# Side-chain replacements in a minibinder for a Hoeflea HTH protein

The target is a DNA-binding HTH domain-containing protein from Hoeflea.

Target sequence: MADKRSDAKDGATGARKAASDQLGDARKALPGLVRDSGLFDLDYDPSELARMNQIFEHLPDQTVFDLSARLRSVIAEKEPDFVAFSEVFGISPAERKLLESLVEGLTVVAHAERAGISVNTARTHMRRLLEKTGSGGQLDLIRKVHATA

Starting binder sequence: MSRKTRALLDFLEEVIVSLIANALKNPEEFDEVKEEVESLLEFIERRFPGEFAEFYKELLKRVEALKKAQ

Predicted complex (target, then binder):
Amino acid sequence: MADKRSDAKDGATGARKAASDQLGDARKALPGLVRDSGLFDLDYDPSELARMNQIFEHLPDQTVFDLSARLRSVIAEKEPDFVAFSEVFGISPAERKLLESLVEGLTVVAHAERAGISVNTARTHMRRLLEKTGSGGQLDLIRKVHATA
Amino acid sequence: MSRKTRALLDFLEEVIVSLIANALKNPEEFDEVKEEVESLLEFIERRFPGEFAEFYKELLKRVEALKKAQ
Repeated sequence: MADKRSDAKDGATGARKAASDQLGDARKALPGLVRDSGLFDLDYDPSELARMNQIFEHLPDQTVFDLSARLRSVIAEKEPDFVAFSEVFGISPAERKLLESLVEGLTVVAHAERAGISVNTARTHMRRLLEKTGSGGQLDLIRKVHATA
Repeated sequence: MSRKTRALLDFLEEVIVSLIANALKNPEEFDEVKEEVESLLEFIERRFPGEFAEFYKELLKRVEALKKAQ
């Protein structure tokens, strides 16, 4: 069964030329991948992103290729749709922040510390999350939110 | 820490390591690379305190000292 999507079995010269094209393609693609990955959206304004792209000019081509592959992996990764989940179950912004922390693997206590709230407040958010989603516990809650991925 | 934040930090660390390594190979570019690394480390320290920024600040000082000693 032949897969015709790629022309396989090129000679060594053809393979080396395709690899060289991939390095150049990665450099051209990197700024768009930075924007599309969403990694920088909350932390960088446009001038900071422009400076980041200028920094890339100092990187070896292989590093640029590896960074591009990293960002493609981030883009391809399915994440839970926290917004849709929150709309379905009526989850507040504060409760959503706790839910996001739990999906990361943080405890309720660690979330409280990171968010700058009391542990009792974070526990209240957890109780409301479980009630609103009809979840029997944290594992059930996490399973439900991952279904939106 | 979020998966997104960890991914951002891993990306930035790879950039920083590669910049420093390149500066060691190409000393004539060192001052420009130093400014760019310092800019990234300042951002990381401000936004993500307690991450790897202090380690690379010290590494960069050592690299600079070696350059000046020739």

All structures and binding effects described here come from prediction, and none has been measured.

## Met1Tyr and Glu14Trp

This pair is predicted to impair binding severely. Originally, the backbone of the binder's N-terminal Met1 hydrogen-bonds to target Glu104, while Glu14, in helix 1, touches target Leu67 and forms a salt bridge with Arg70. The variant cannot be placed reliably, so neither replacement can be singled out. The starting design remains the current lead.

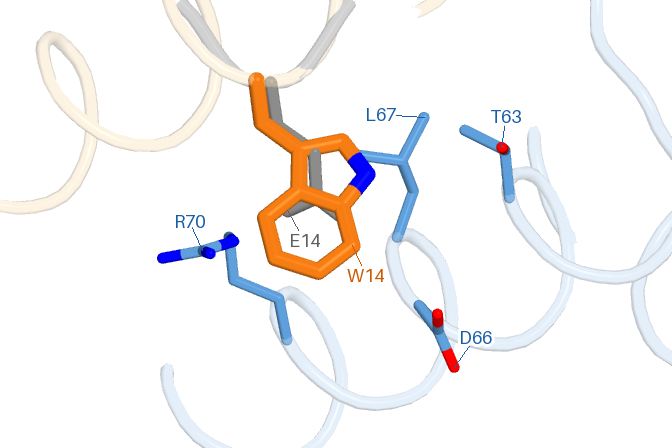
Glu14Trp, overlaid on the earlier pose near Thr63, Asp66, Leu67 and Arg70, with the old side chain gray, the new one orange and target residues blue. Each close-up shows one of several predicted models, with close polar atoms joined by dashes; the discussion ignores those that don't recur across predictions.

## Phe11Tyr and Leu40Met

Predicted affinity decreases sharply. In the current lead, Phe11 of helix 1 nestles among target Phe40, Phe56, Leu67, Arg70 and Leu71, and Leu40 of helix 2 meets target Met52 and Ile55. An added hydroxyl or a more flexible chain could disturb these largely nonpolar sites, but the variant's placement is too uncertain to tell.

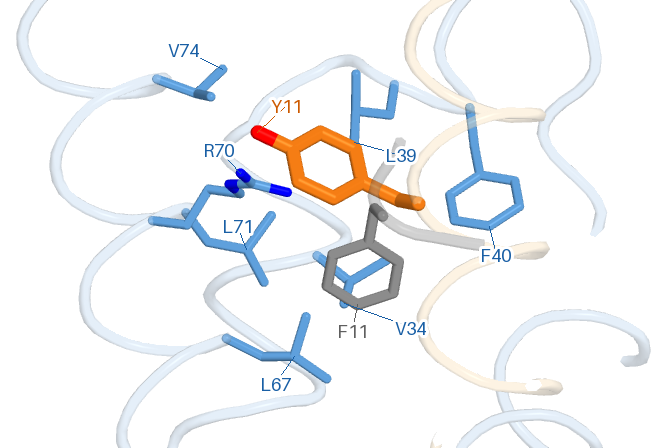
Phe11Tyr with target Phe40, Leu67, Arg70 and Leu71.

## Phe43Lys

This variant is less likely to bind, by the model. In helix 2, Phe43 rests against target Tyr44. Lysine instead touches target Phe40 and forms a salt bridge with Glu48, but lies near the similarly charged Arg51. The new ion pair apparently cannot offset that repulsion and the lost aromatic contact.

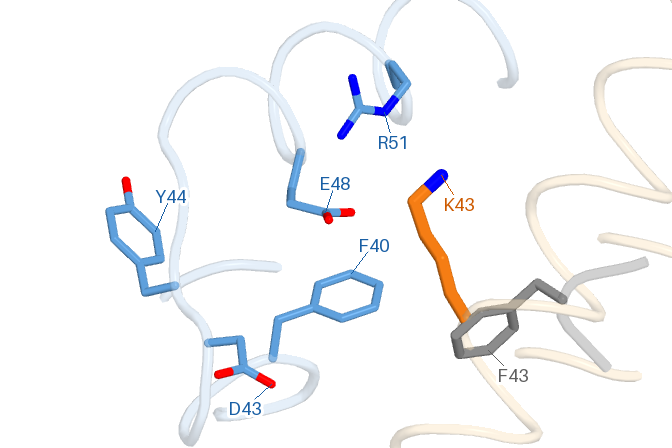
Phe43Lys with target Phe40, Tyr44, Glu48 and Arg51.

## Glu14Arg

Predicted affinity is essentially unchanged, and the current lead stays. Glu14 pairs with target Arg70 but sits close to the acidic Asp66. Arginine keeps the Leu67 contact and lies against Arg70, exchanging one like-charge neighbor for another. The original salt bridge seems dispensable.

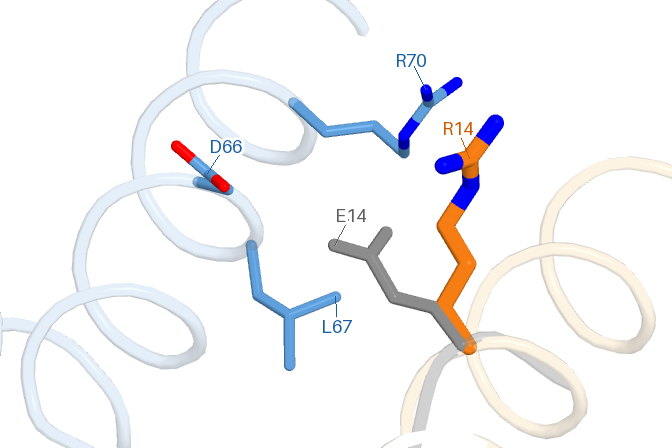
Glu14Arg with target Asp66, Leu67 and Arg70.

## Phe11Leu and Val15Leu

Together, these helix 1 replacements are expected to reduce affinity. Leu11 retains target Leu67, Arg70 and Leu71 but loses Phe40 and Phe56. Position 15 moves from target Leu67 to Leu59, and the binder shifts. Losing the aromatic contacts is a plausible cause, though Leu15 may contribute.

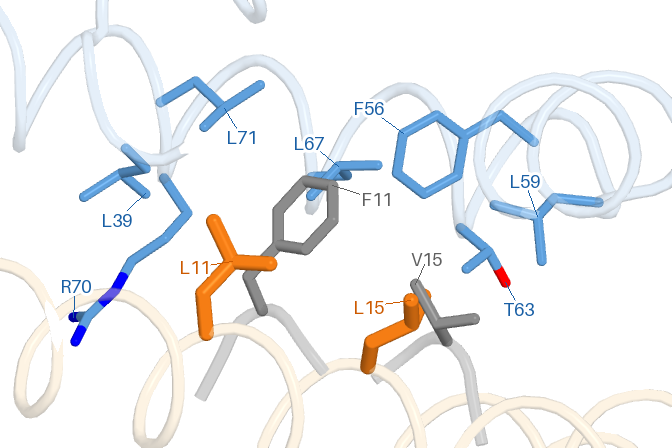
Phe11Leu and Val15Leu with target Phe56, Leu59, Leu67, Arg70 and Leu71.

## Ser2Asp and Glu14Ala

The variant is about as likely to bind as the current lead, by the model, and is not adopted. Ser2, in the N-terminal loop, touches target Glu104, whereas aspartate finds no lasting partner. Ala14 only grazes target Leu67 and Arg70, again suggesting that the salt bridge adds little.

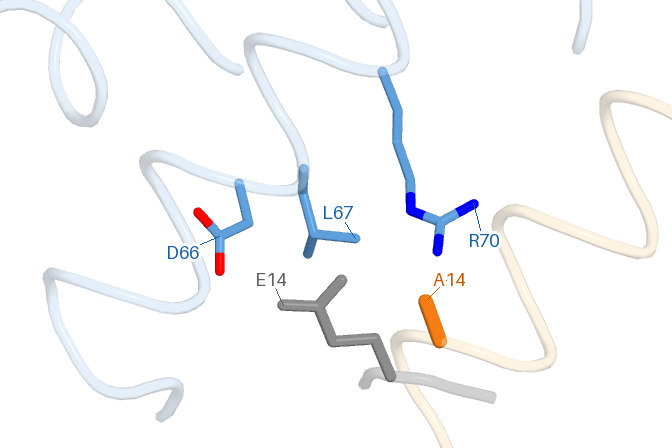
Glu14Ala with target Asp66, Leu67 and Arg70.

## Leu12Trp and Arg47Lys

The combination is predicted to diminish binding greatly. In helix 1, Leu12 touches target Met52, and tryptophan also reaches Leu39, Phe40 and Phe56. In helix 2, Lys47 gives up arginine's salt bridge with target Asp43 and merely brushes Glu48. Crowding by the large ring, the lost ion pair or both may be responsible.

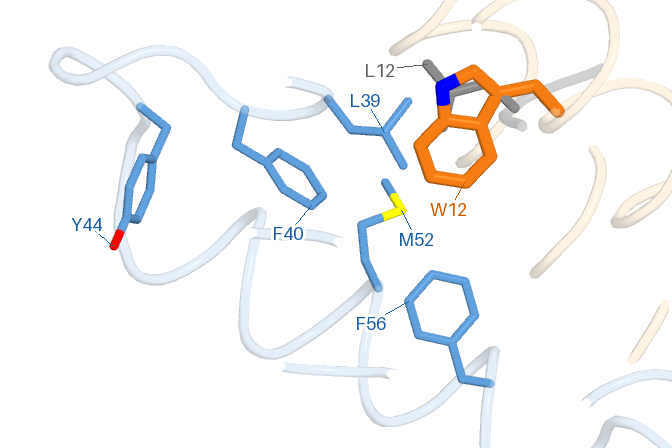
Leu12Trp with target Leu39, Phe40, Met52 and Phe56.

## Glu32Met and Arg46Lys

These helix 2 replacements are predicted to improve binding. Met32 loses glutamate's hydrogen bond to target His58 but still lies against that residue, whose ring may suit a flexible nonpolar partner. Arg46 only skims target Glu48, and Lys46 has no persistent contact. Elsewhere, binder Val15 moves from target Leu67 to Phe56, and binder Phe43 gains target Met52. The replacements cannot be credited separately, and both pass into the current lead.

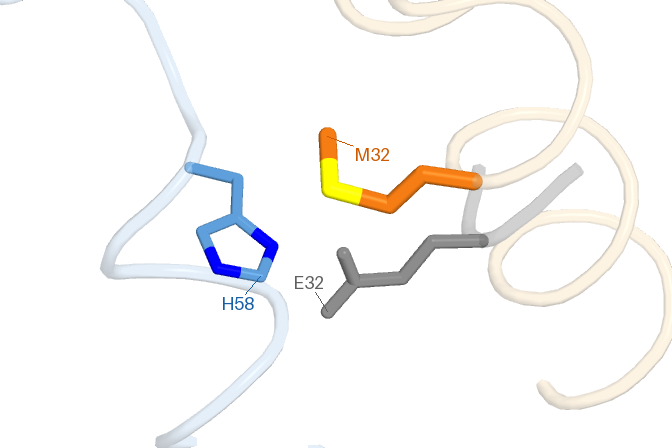
Glu32Met beside target His58.

## Arg47His

Predicted affinity increases. In the current lead, Arg47 of helix 2 touches target Leu42 and Tyr44, hydrogen-bonds to the Asp43 backbone and forms a salt bridge with Glu48. Histidine sits against Tyr44 and Glu48 and hydrogen-bonds to the latter, while binder Lys46 takes up a salt bridge with Glu48. The compact ring may fit better and let its neighbor supply the charge. His47 is carried forward.

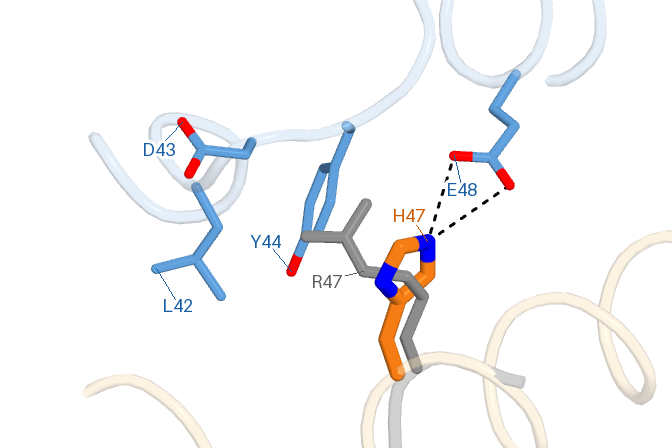
Arg47His with target Leu42, Asp43, Tyr44 and Glu48.

## Asn22Gln

No appreciable change in binding is predicted. Asn22, in helix 1, has no stable target partner in the current lead, and the longer glutamine hydrogen-bonds to the backbone of target His58. Binder Phe43 meanwhile loses target Tyr44, which may cancel any benefit. Asn22 stays.

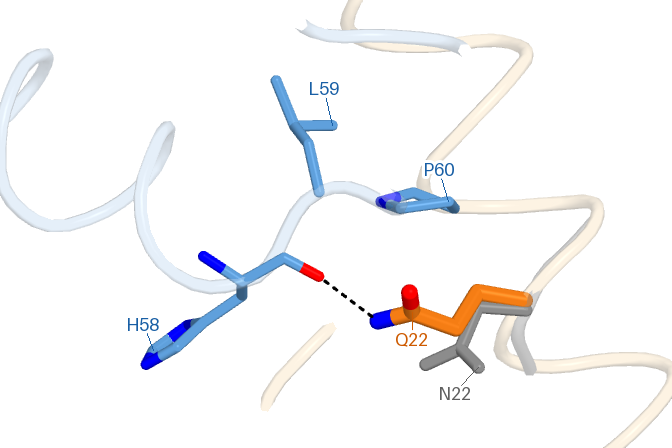
Asn22Gln with target His58, Leu59 and Pro60.

## Leu8Ala and Phe11Tyr

By the model, this variant is less likely to bind. In helix 1, Ala8 still touches target Leu39 and Phe40 but offers less nonpolar surface than leucine. Tyr11 keeps phenylalanine's partners except target Arg70, and brings a hydroxyl into hydrophobic surroundings. Either change could account for the decline.

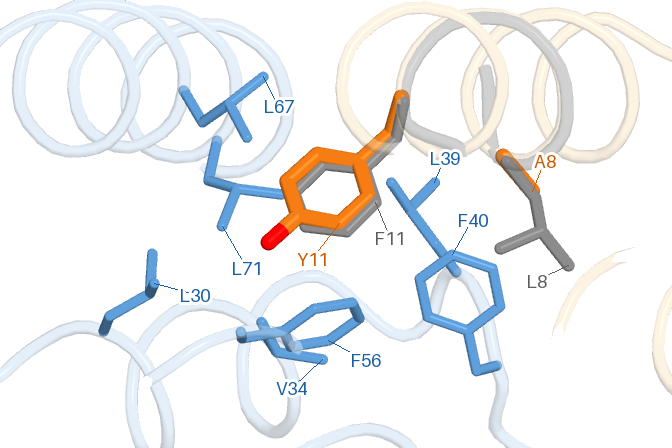
Leu8Ala and Phe11Tyr with target Leu39, Phe40, Phe56, Leu67 and Leu71.

## Glu36Ile

This replacement is expected to reduce affinity substantially. Glu36, in helix 2, lies along target Ile55 and His58 and hydrogen-bonds to His58. Isoleucine loses His58 and scarcely reaches Ile55, while binder Lys4 and Ala7 let go of target Leu39. The site probably needs glutamate's reach and polar tip.

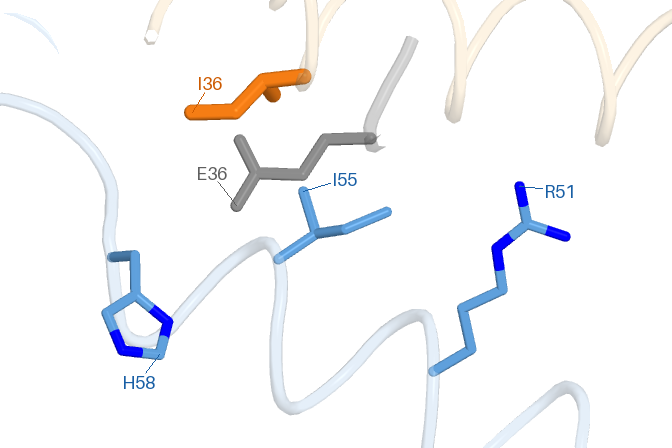
Glu36Ile with target Arg51, Ile55 and His58.

## Lys4Asn

Predicted affinity holds steady, and Lys4 is retained. Near the start of helix 1, lysine touches target Leu39 and hydrogen-bonds to the Gly38 backbone. The shorter asparagine keeps only the Leu39 contact, so that hydrogen bond appears to matter little.

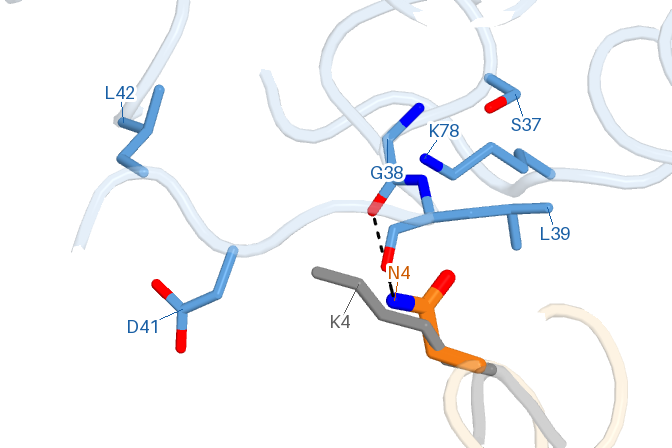
Lys4Asn with target Gly38 and Leu39.

## Phe11Leu and Ser39Leu

The pair is predicted to impair binding markedly. Leu11 keeps target Arg70 and Leu71 but loses Phe40, Phe56 and Leu67. In helix 2, Ser39 grazes target Arg51 and Ile55, and its leucine replacement presses against Arg51. An underfilled pocket at position 11 would fit the earlier leucine variant, although the effect of Ser39Leu is not isolated.

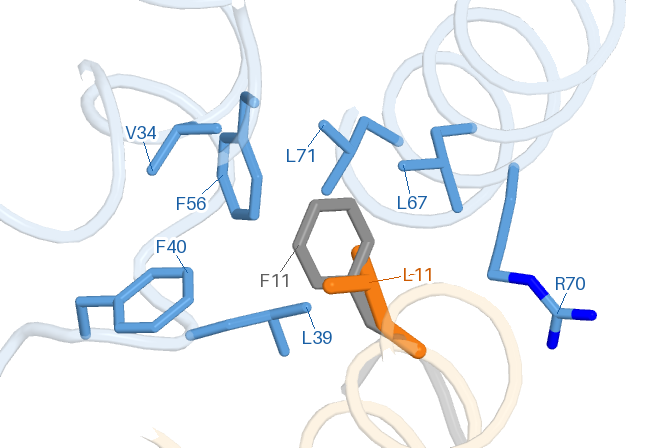
Phe11Leu with target Phe40, Phe56, Leu67, Arg70 and Leu71.

## Phe11Gln

This variant is far less likely to bind, by the model. No dependable binding position emerges once the ring that spans target Phe40, Phe56, Leu67, Arg70 and Leu71 is gone. A polar amide is presumably a poor match for this pocket, and as a lone replacement it points directly to the importance of Phe11.

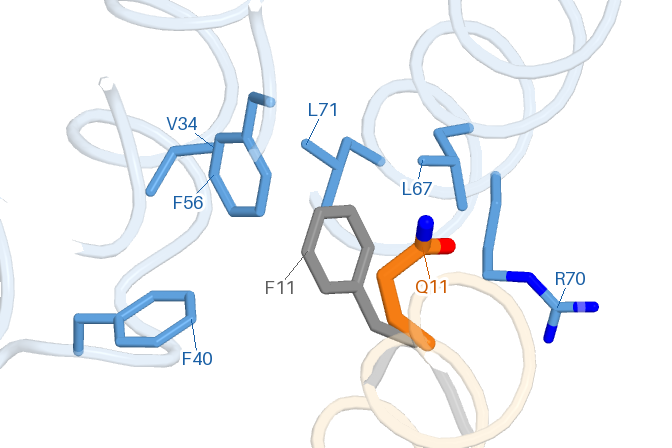
Phe11Gln, overlaid on the earlier pose among target Phe40, Phe56, Leu67, Arg70 and Leu71.

## Ser39Glu

Binding is predicted to stay about the same. Glutamate turns serine's marginal contact with target Arg51 into a salt bridge, while binder Leu19 loses target Ile55. Competition from water may limit what the ion pair is worth. The current lead keeps Ser39.

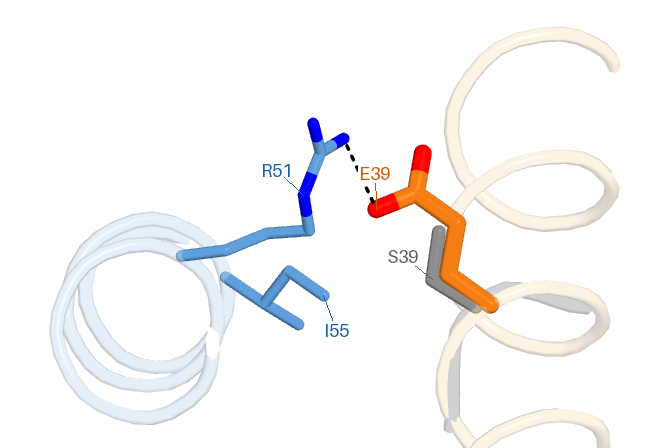
Ser39Glu near target Arg51 and Ile55, with the old binder overlaid on the new pose.

## Glu35Ser

Expected affinity is little changed. Glu35, in helix 2, hardly meets target Arg51. In the variant, binder Ser35 and Ser39 both hydrogen-bond to it, perhaps only replacing bonds to water. The replacement is not adopted.

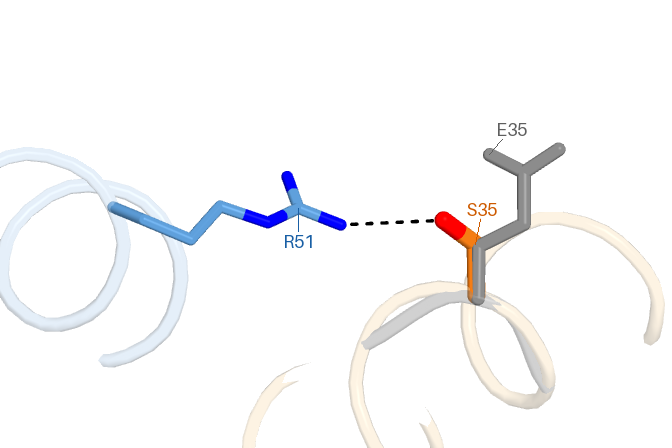
Glu35Ser near target Arg51, with the old binder overlaid on the new pose.

## The best design and what the target favors

The best design carries Glu32Met, Arg46Lys and Arg47His. It is predicted to bind far better than the starting design, with a confidently modelled interface.

Final binder sequence: MSRKTRALLDFLEEVIVSLIANALKNPEEFDMVKEEVESLLEFIEKHFPGEFAEFYKELLKRVEALKKAQ

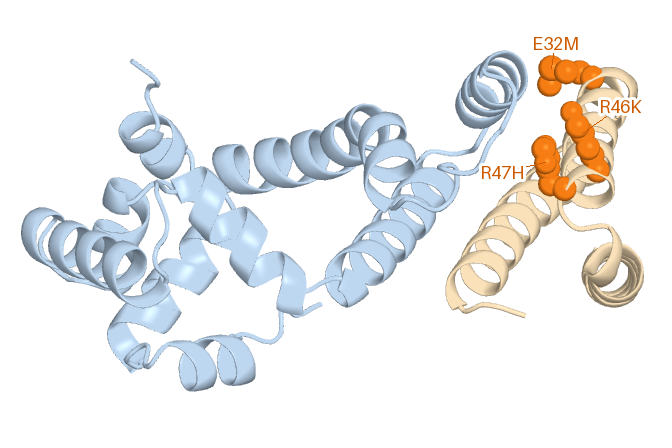
The final complex, with the target pale blue, the binder pale orange and side chains that differ from the start as orange spheres.

On helix 1, the predictions favor phenylalanine at position 11, set among target Phe40, Phe56, Leu67, Arg70 and Leu71. Nonpolar Ala7, Leu8, Val15 and Leu19 extend this contact to target Leu39, Ile55 and Leu59, and Ser18 hydrogen-bonds to target Thr63.

On helix 2, they favor a long polar Glu36 at target His58 and an aromatic Phe43 at Tyr44, with Leu40 covering target Met52 and Ile55. The compact, hydrogen-bonding His47 suits target Tyr44 and Glu48. Met32 and Lys46 are supported only as a pair.

The predictions argue against glutamine at binder position 11, isoleucine at 36 and lysine at 43. Leucine or tyrosine at 11 and tryptophan at 12 or 14 also fare poorly, though only in combinations. Extra polar contacts from positions 22, 35 and 39 bring no predicted gain.